# A nanobody at the strand edge of a thioredoxin

Target, thioredoxin from a Candidatus Saccharibacteria bacterium: MKLVILYRPLSEHGSKTEEFMREYRRIYPESKIEVIEIDTREGMAMASLYDVVQYPAILALRTDGSVADIWQGDNFPLMQEVLATTRT

Starting nanobody: EVQLLESGGGLVQPGGSLRLSCAASGRTLSDYSVGWFRQAPGKGREFVATITSGTGRPYYGDSVKGRFTISRDNSKNTAYLQMNSLRAEDTAVYYCAATLLIIFSSSSTKLYDYWGQGTQVTVSS

Folding the sequences together gives this model.
């Protein structure tokens, strides 16, 4: 299981997203977190592939690339919700 | 903890080239995404380039794309920034930085946990 973060660093929610990543890494120091700015070719391709339409977005992906869960928009997940998903 | 030390800066004429090195110690750099940032006098830090961990995919800032190349040599525990076609606007202190995040395309300084002390690049005729 890995996390993929799609966001805009200089946006209204950029700092909150970066704080979330810092907290998650504090709990799981060796976790795989992929970070992509949405306003890039890579970010737009990822958003289209997974039908992400709101930012910031957090994707929990299984090792085969399938989606375990997606959180997007102003509905920012609790750390406990994300951890419950990534443990499985 | 990884420690980073930049080298290779100096004075160069416009149109010239320099290669910066970012030597790592304490930890294997292959586990880290490495970024280069620069800071000109009176300005904030500007994103230059990043390369993802492992064999790494590069990502460049628009102002340097096509002129600068980021690379890594994991056997030497070192990352590099090859700077070609240098301009006066490239004059800055250049910093390397590292994170365990897998950075595909982000320009944010806040994502990097470890920073070198910087190396001065001056482009002047």
């Amino acid at each position: 299981m890995k996390l993929v973060i799609l966001y805009r660093p200089l946006s209204e929610h950029g700092s909150k997203t970066e704080e979330f990543m810092r907290e998650y890494r504090r709990i799981y120091p060796e976790s795989k977190i992929e970070v992509i700015e949405i306003d890039t070719r890579e970010g737009m391709a990822m958003a289209s592939l997974y039908d992400v339409v709101q930012y910031p977005a957090i994707l929990a992906l299984r090792t085969d690339g399938s989606v375990a869960d997606i959180w997007q928009g102003d509905n920012f997940p609790l750390m406990q919700e994300v951890l419950a998903t990534t443990r499985t | 903890e990884v420690q980073l030390l930049e080298s290779g800066g100096g004075l160069v004429q416009p149109g010239g080239s320099l290669r910066l090195s970012c030597a790592a110690s304490g930890r294997t750099l292959s586990d880290y995404s490495v970024g280069w940032f620069r800071q000109a006098p009176g300005k904030g830090r500007e994103f230059v380039a990043t390369i993802t961990s492992g064999t790494g995919r590069p990502y460049y800032g628009d102002s340097v794309k096509g002129r600068f190349t980021i690379s890594r040599d994991n056997s030497k525990n070192t990352a590099y920034l090859q700077m070609n076609s240098l301009r006066a606007e490239d004059t800055a202190v250049y910093y390397c930085a590292a994170t365990l995040l897998i950075i595909f395309s982000s320009s944010s300084t806040k994502l990097y946990d470890y920073w070198g002390q910087g190396t001065q690049v001056t482009v002047s005729s």

Residues are numbered sequentially along each chain, not by an antibody scheme. All structures and changes in binding described here were computed, and none was measured.

The site centred on a target strand running from K32 to E37. Beside it lay a helical face bearing E18, M21, R22 and R25, while Y7, P9, T40 and E42 surrounded its far end.

The binder engaged this surface mainly through CDR3. Its I102, F104 and S105 formed backbone hydrogen bonds with the target's I33, V35 and E37, respectively. Binder L101 lay against target R25, I33 and V35, and binder D113 formed a salt bridge with R25. Each mutant was built on and compared with the best design so far, called the template.

## 1. S106F + D113R

Swapping in S106F + D113R left the nanobody a much weaker predicted binder. In the template, S106 had rested against target E37 and D113 had paired with target R25. The mutant could not be placed reliably, so its contacts were unknown. Arginine would face a like charge, and phenylalanine might crowd the strand, but the two effects could not be separated.

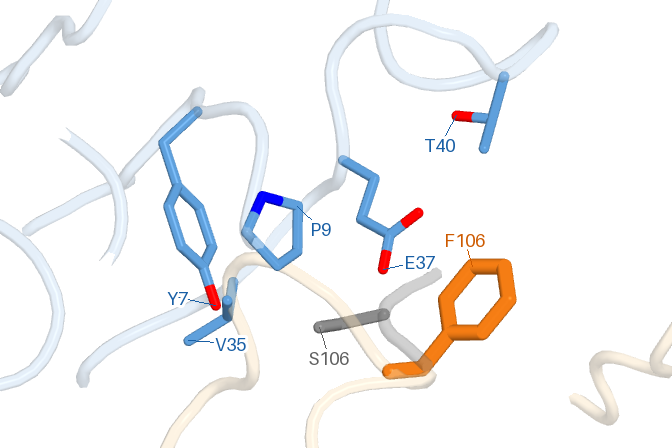
S106F laid onto the template's pose near target Y7, P9, V35, E37 and T40, with the old side chain gray, the new one orange and target residues blue. Only one of the repeated predictions is pictured each time, with dashes for its possible hydrogen bonds; some don't hold up in repeat predictions, and the text doesn't count them.

## 2. L101E + S107N + D113E

With L101E + S107N + D113E, predicted affinity fell sharply, and no dependable complex emerged. Binder S107 had hydrogen-bonded to target E37, and D113E kept the charge facing target R25 while lengthening its reach. L101E was the harshest change chemically, bringing a carboxylate to the nonpolar target residues I33 and V35, where shedding its water would probably be costly.

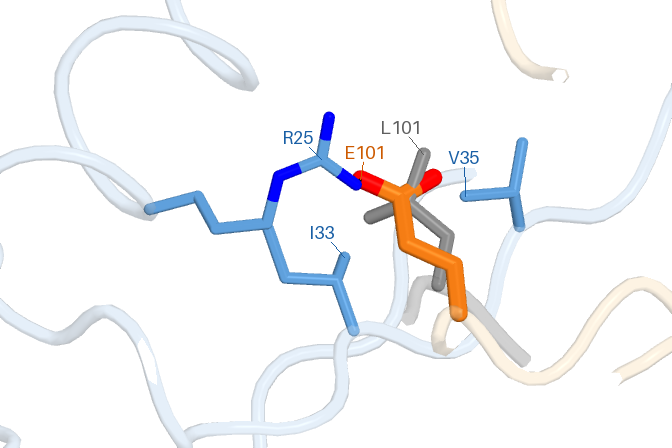
L101E beside target R25, I33 and V35.

## 3. L101Q + S106V

When L101Q + S106V was introduced, modelled binding weakened greatly and the binder's position became uncertain. Glutamine put an uncharged but polar amide where leucine had covered target I33 and V35. Valine added a branched side chain next to target E37. Either poor hydrophobic contact or crowding could have been responsible.

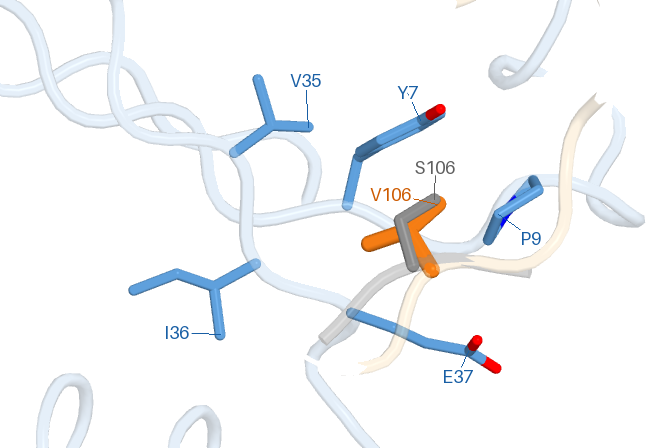
S106V with target Y7, P9, V35, I36 and E37.

## 4. T99W + L100Y

The binder bearing T99W + L100Y fell far short of the template in predicted binding. Binder T99 had only grazed target R25, and L100 had only grazed target P29, so lost contacts hardly explained the lack of a settled pose. Adjacent aromatic rings may have obstructed the approach or altered the shape of CDR3.

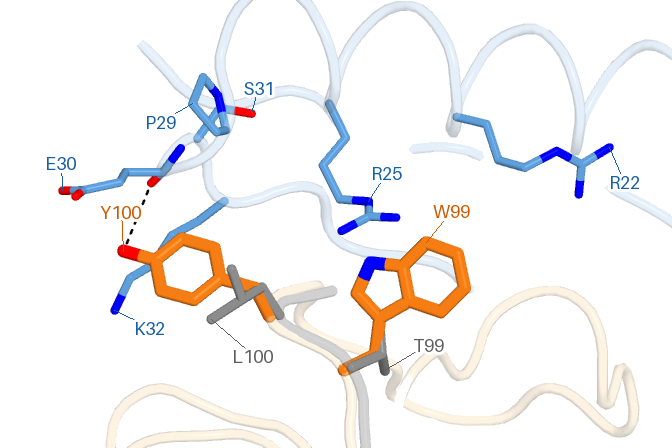
T99W + L100Y near target R22, R25 and P29 to K32.

## 5. L100D + F104L

L100D + F104L strengthened predicted binding, and this mutant became the template. Where leucine had merely brushed target P29, D100 formed a salt bridge with target R25. Binder L104 retained the phenylalanine's contacts with target E34 and I36 and its backbone bonding to V35, although binder L111 lost touch with target M21. The new charge pair was the likeliest source of the gain, but neither mutation was tested alone.

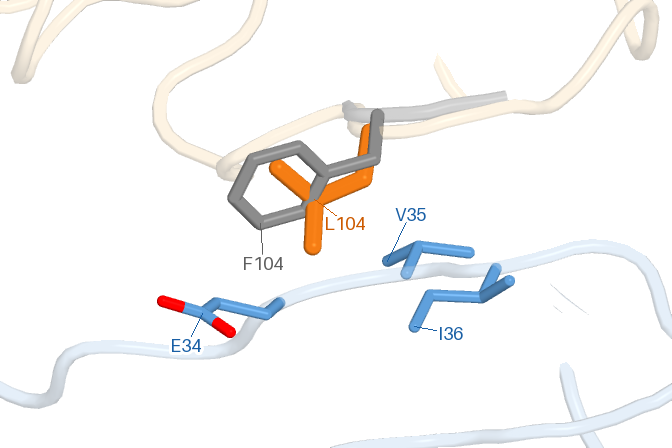
F104L against target E34, V35 and I36.

## 6. L101G + S108N

Introducing L101G + S108N produced a far weaker predicted binder with no well-defined position on the target. Glycine removed the side chain that had covered target R25, I33 and V35, and would also make the loop more flexible. Asparagine replaced a serine that had touched target P9 and hydrogen-bonded to E18. It could still form hydrogen bonds, so the missing leucine seemed the more probable cause.

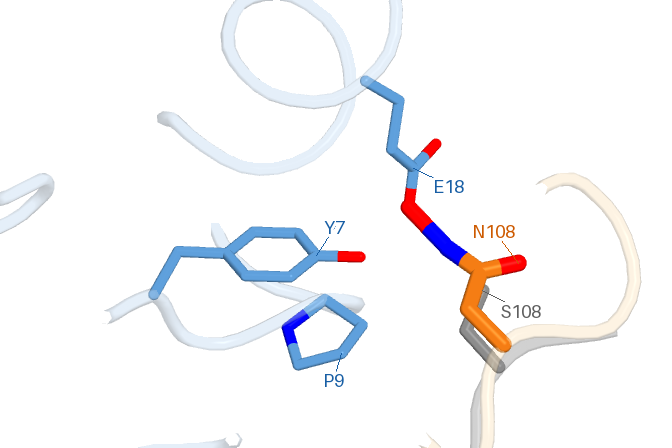
S108N near target Y7, P9 and E18.

## 7. P58T + S105A

After P58T + S105A, predicted affinity held about steady, and the template was retained. Binder position 58, in CDR2, made no lasting target contact with either side chain. A105 gave up the serine's hydrogen bonds to target T40 and V35, but kept backbone pairing with E37 and nestled against I36, T40 and E42. Binder L111 lost contact with target E18. The hydroxyl at 105 appeared dispensable, perhaps because nonpolar contact compensated.

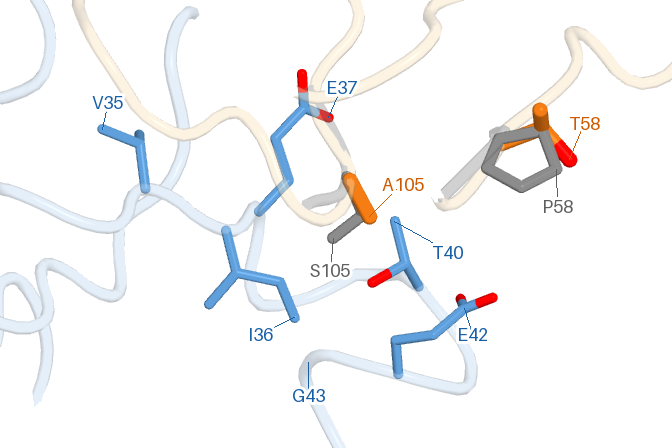
P58T + S105A, with target V35 to E37, T40, E42 and G43.

## 8. Y59T + S106D + L111D

Once Y59T + S106D + L111D was introduced, computed binding weakened greatly, leaving no trustworthy pose. Binder Y59 had leaned on target T40, S106 had hydrogen-bonded to E37, and L111 had lain against E18. Each new aspartate thus replaced a residue touching a target glutamate. Charge repulsion was a plausible explanation, possibly compounded by loss of the tyrosine ring.

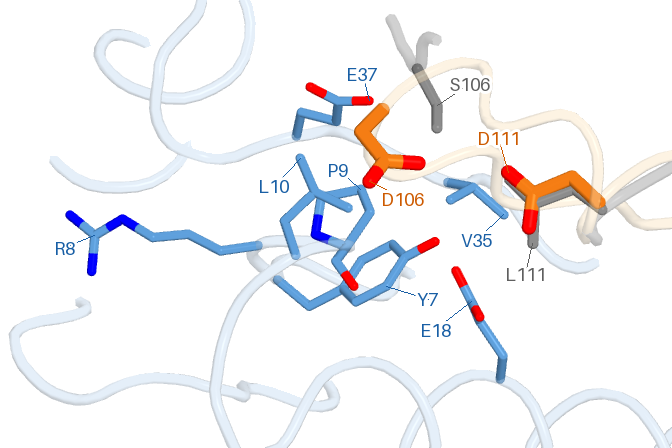
S106D + L111D laid onto the template's pose, with target Y7 to L10, E18, V35 and E37.

## 9. S105V + S106R

The mutant carrying S105V + S106R was predicted to perform far below the template and could not be positioned with confidence. The binder's serines had bonded to target V35, E37 and T40. Arginine might in principle have paired with E37, but both replacements added bulk where the backbones ran close together. Lack of room may have outweighed any attraction.

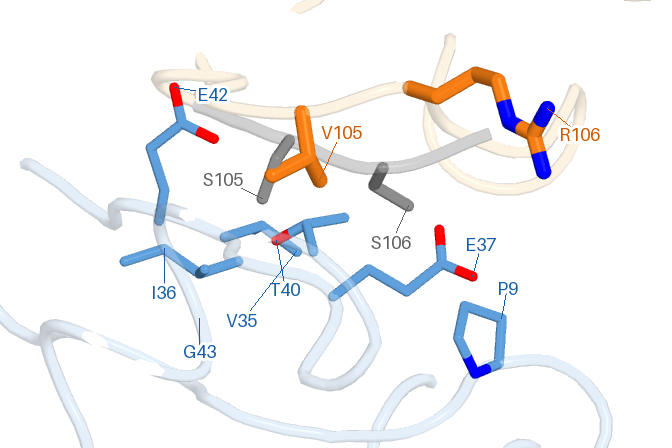
S105V + S106R near target P9, V35 to E37, T40, E42 and G43.

## 10. Y59Q + L101Q + I102W

Y59Q + L101Q + I102W severely weakened predicted binding, and no clear binding mode remained. The mutations removed the ring that touched target T40, again put an amide against target I33 and V35, and enlarged a residue that paired with the target strand. The recurrence of L101Q pointed to a need for a nonpolar side chain there, without clearing the other mutations.

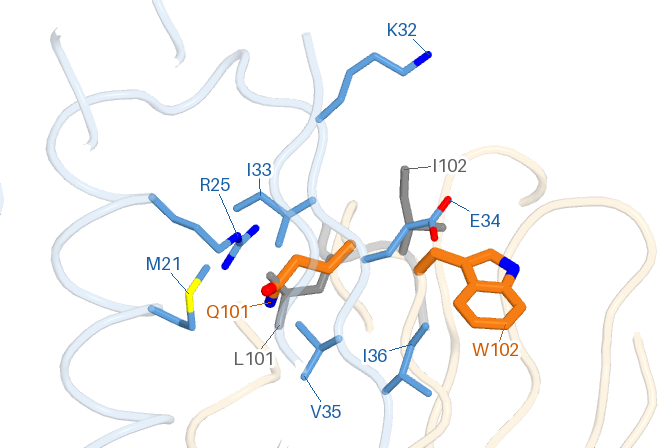
L101Q + I102W with target M21, R25 and K32 to I36.

## 11. I102W + S106L + D113Y

Substituting I102W + S106L + D113Y gave a much weaker predicted binder, although its contacts could be traced. W102 kept the backbone bonds to target I33 and V35. L106 traded the hydrogen bond to target E37 for contact with Y7, P9 and V35, while Y113 lay on target R25 without the former salt bridge.

Elsewhere, binder R57 gained a salt bridge with target E42, but binder S105 lost its backbone bond to V35, and L101 and L104 lost contact with R25 and E34, respectively. The interface had apparently shifted, with the new contacts failing to repay the losses.

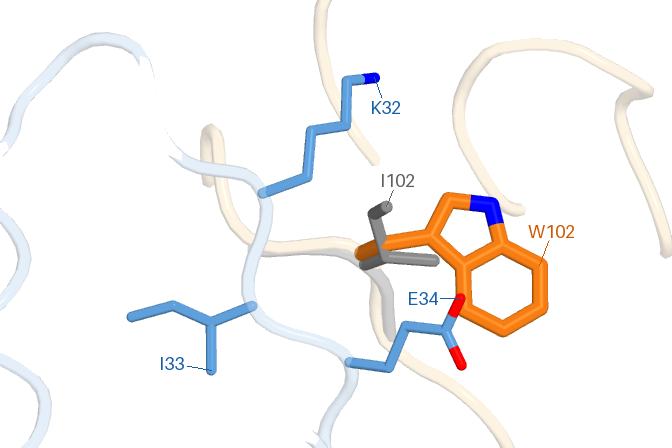
I102W beside target K32, I33 and E34.

## 12. D100L + I103L

With D100L + I103L, predicted affinity fell. Binder L103 lay against target V35 just as isoleucine had, whereas L100 surrendered the salt bridge with target R25 and only skimmed P29. This supported the idea that a polar partner for R25 had helped mutant 5, although a cost from the changed branching at 103 could not be excluded.

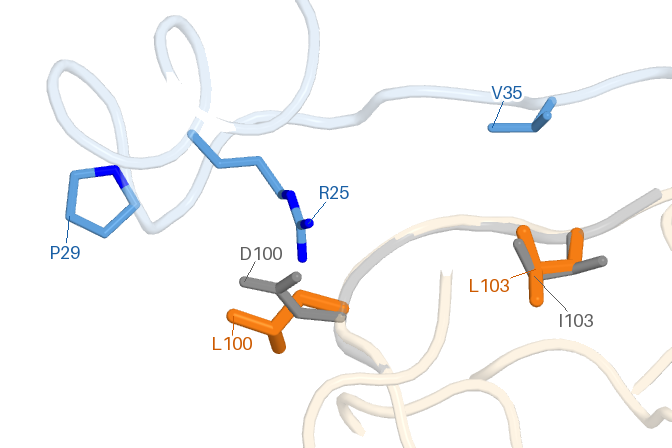
D100L + I103L with target R25, P29 and V35.

## 13. S108N + T109S

When S108N + T109S was introduced, modelled binding improved, and both mutations passed into the template. N108 preserved the serine's contact with target P9 and hydrogen bond to E18, and its longer amide also reached Y7. Binder position 109 had no persistent contact before or after.

The gain came despite binder K110 and L111 losing contact with target E18, and S105 losing a hydrogen bond to E37. Asparagine evidently could fit at 108, which further implicated L101G in mutant 6.

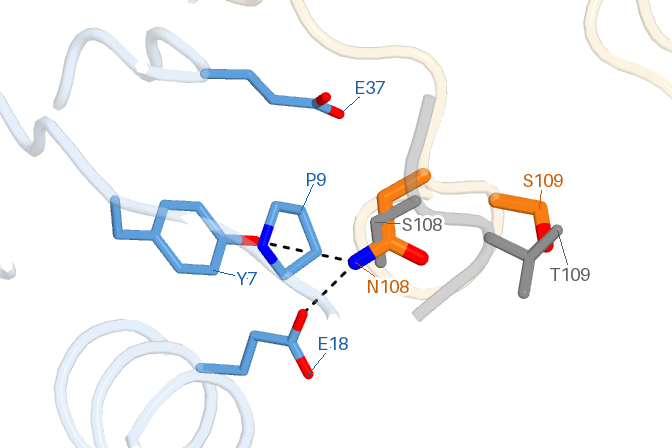
S108N + T109S near target Y7, P9, E18 and E37.

## 14. D100R + S106V

The binder bearing D100R + S106V greatly underperformed the template in the prediction, and its placement was unresolved. D100R turned the partner of target R25 into a like charge. S106V removed a hydrogen bond to target E37 and, as in mutant 3, added branching beside the strand. Either could have disrupted the complex.

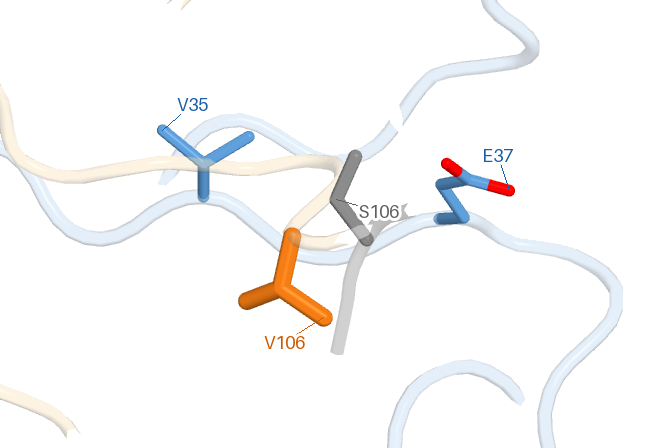
S106V laid onto the template's pose beside target V35 and E37.

## 15. R57I + S105A + K110R

R57I + S105A + K110R strengthened predicted binding and gave the next template. Binder R57 had scarcely reached target E42, and isoleucine made no regular contact. A105 again kept backbone pairing with target E37 and contact with T40 and E42, while losing hydrogen bonds to V35 and T40.

R110 formed a salt bridge with target E18, which the template's lysine had not steadily engaged. Since S105A had been part of a neutral pair in mutant 7, the arginine, with its broad hydrogen-bonding group, was the likeliest contributor.

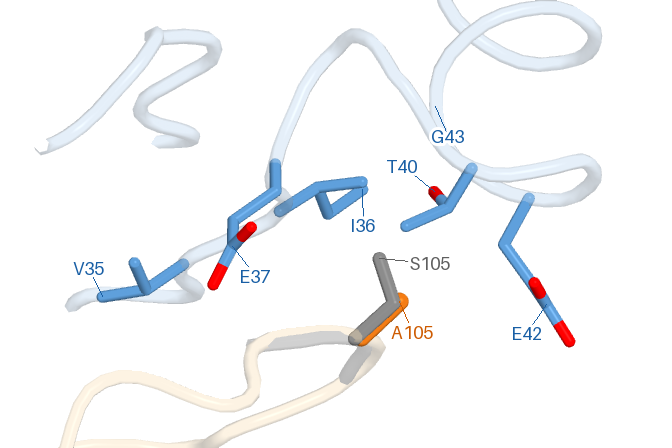
S105A with target V35 to E37, T40, E42 and G43.

## 16. I102E + N108D

Swapping in I102E + N108D left a far weaker predicted binder. E102 kept the backbone bonds to target I33 and V35 and even gained a salt bridge with K32, though it also lay against the acidic E34. D108 still touched target P9, but lost the hydrogen bonds to Y7 and E18 and placed its charge close to E18. That repulsion probably outweighed the new bridge, although E102 may have carried its own cost.

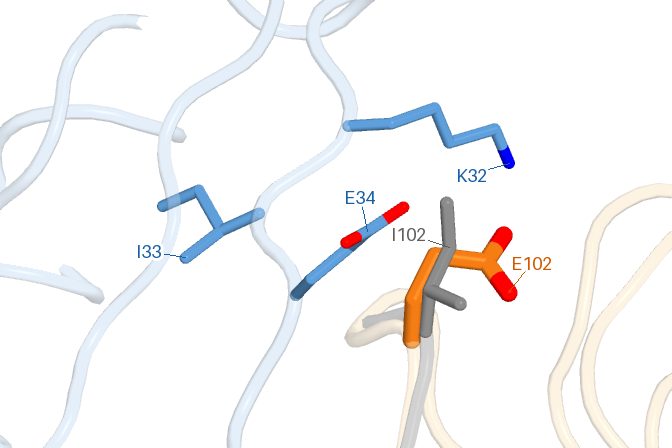
I102E against target K32, I33 and E34.

## 17. D100T + L101F + S106G

Through D100T + L101F + S106G, predicted affinity rose, and the mutant became the template. T100 replaced the salt bridge to target R25 with a hydrogen bond. F101 kept the leucine's contacts with target R25, I33 and V35 and extended to M21 and R22, while binder L111 regained M21. G106 gave up the hydrogen bond to target E37 and hardly touched it.

The ring's wider coverage of strand and helix offered the simplest explanation. Glycine may also have helped, since every larger replacement at 106 had occurred in a much poorer mutant.

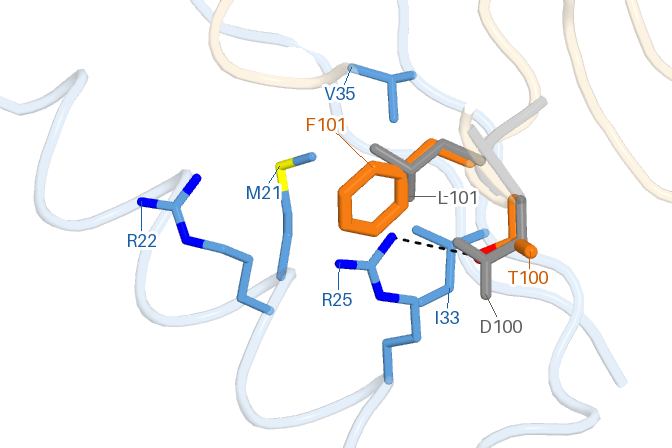
D100T + L101F with target M21, R22, R25, I33 and V35.

## 18. F101L + A105D + R110E

When F101L + A105D + R110E was introduced, predicted binding weakened drastically and no credible pose was found. Leucine had served at 101 in earlier templates, so the new acids were the stronger suspects. D105 brought charge to a spot bordered by target I36, T40 and E42. E110 replaced an arginine that had bonded to the backbone of target P9 and paired with E18, presumably turning attraction into repulsion.

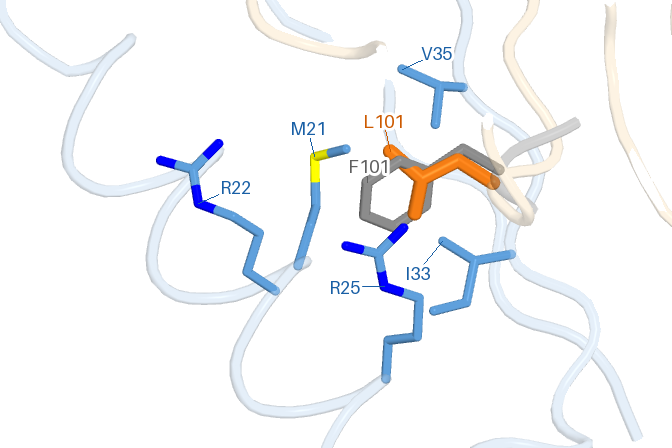
F101L laid onto the template's pose among target M21, R22, R25, I33 and V35.

## The resulting design and its site

Mutant 17 was the best design overall, with a confidently modelled interface and much stronger predicted binding than the starting nanobody. It differed from the start by R57I + L100T + L101F + F104L + S105A + S106G + S108N + T109S + K110R.

Final sequence: EVQLLESGGGLVQPGGSLRLSCAASGRTLSDYSVGWFRQAPGKGREFVATITSGTGIPYYGDSVKGRFTISRDNSKNTAYLQMNSLRAEDTAVYYCAATTFIILAGSNSRLYDYWGQGTQVTVSS

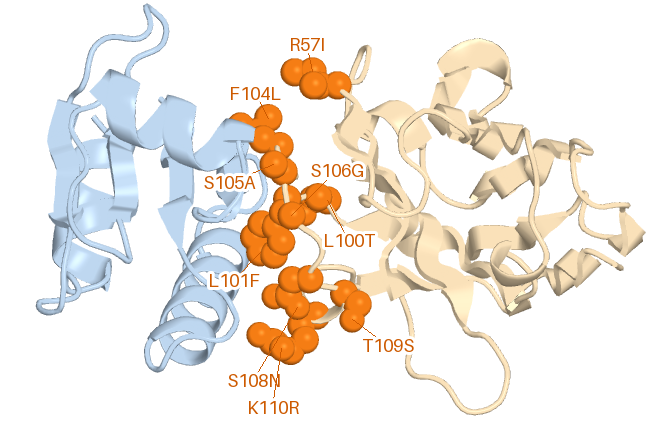
The whole final complex, with the target pale blue, the binder pale orange and side chains that differ from the start shown as orange spheres.

Because the mutations came in groups, preferences at single positions remained inferences. The predictions favored a CDR3 whose residues 102 to 105 paired backbone to backbone with target I33, V35 and E37, using aliphatic side chains at 102 to 104. Just before this stretch, binder position 101 called for a large hydrophobic residue, with phenylalanine spanning target M21, R22, R25, I33 and V35 in the best design. Binder L111 added cover over M21 and V35. At 105 and 106 the preference was for small residues, alanine or serine followed by glycine or serine.

Around this core, the predictions favored complementary polar groups. Target R25 was best met by aspartate at binder position 113 and threonine or aspartate at 100. Target E18 was best met by arginine at 110 and a neutral asparagine at 108, which also reached Y7. The features to avoid were a polar residue or glycine at 101, bulk at 105 or 106, positive charge facing target R25, and acids near target E18, E37 or E42.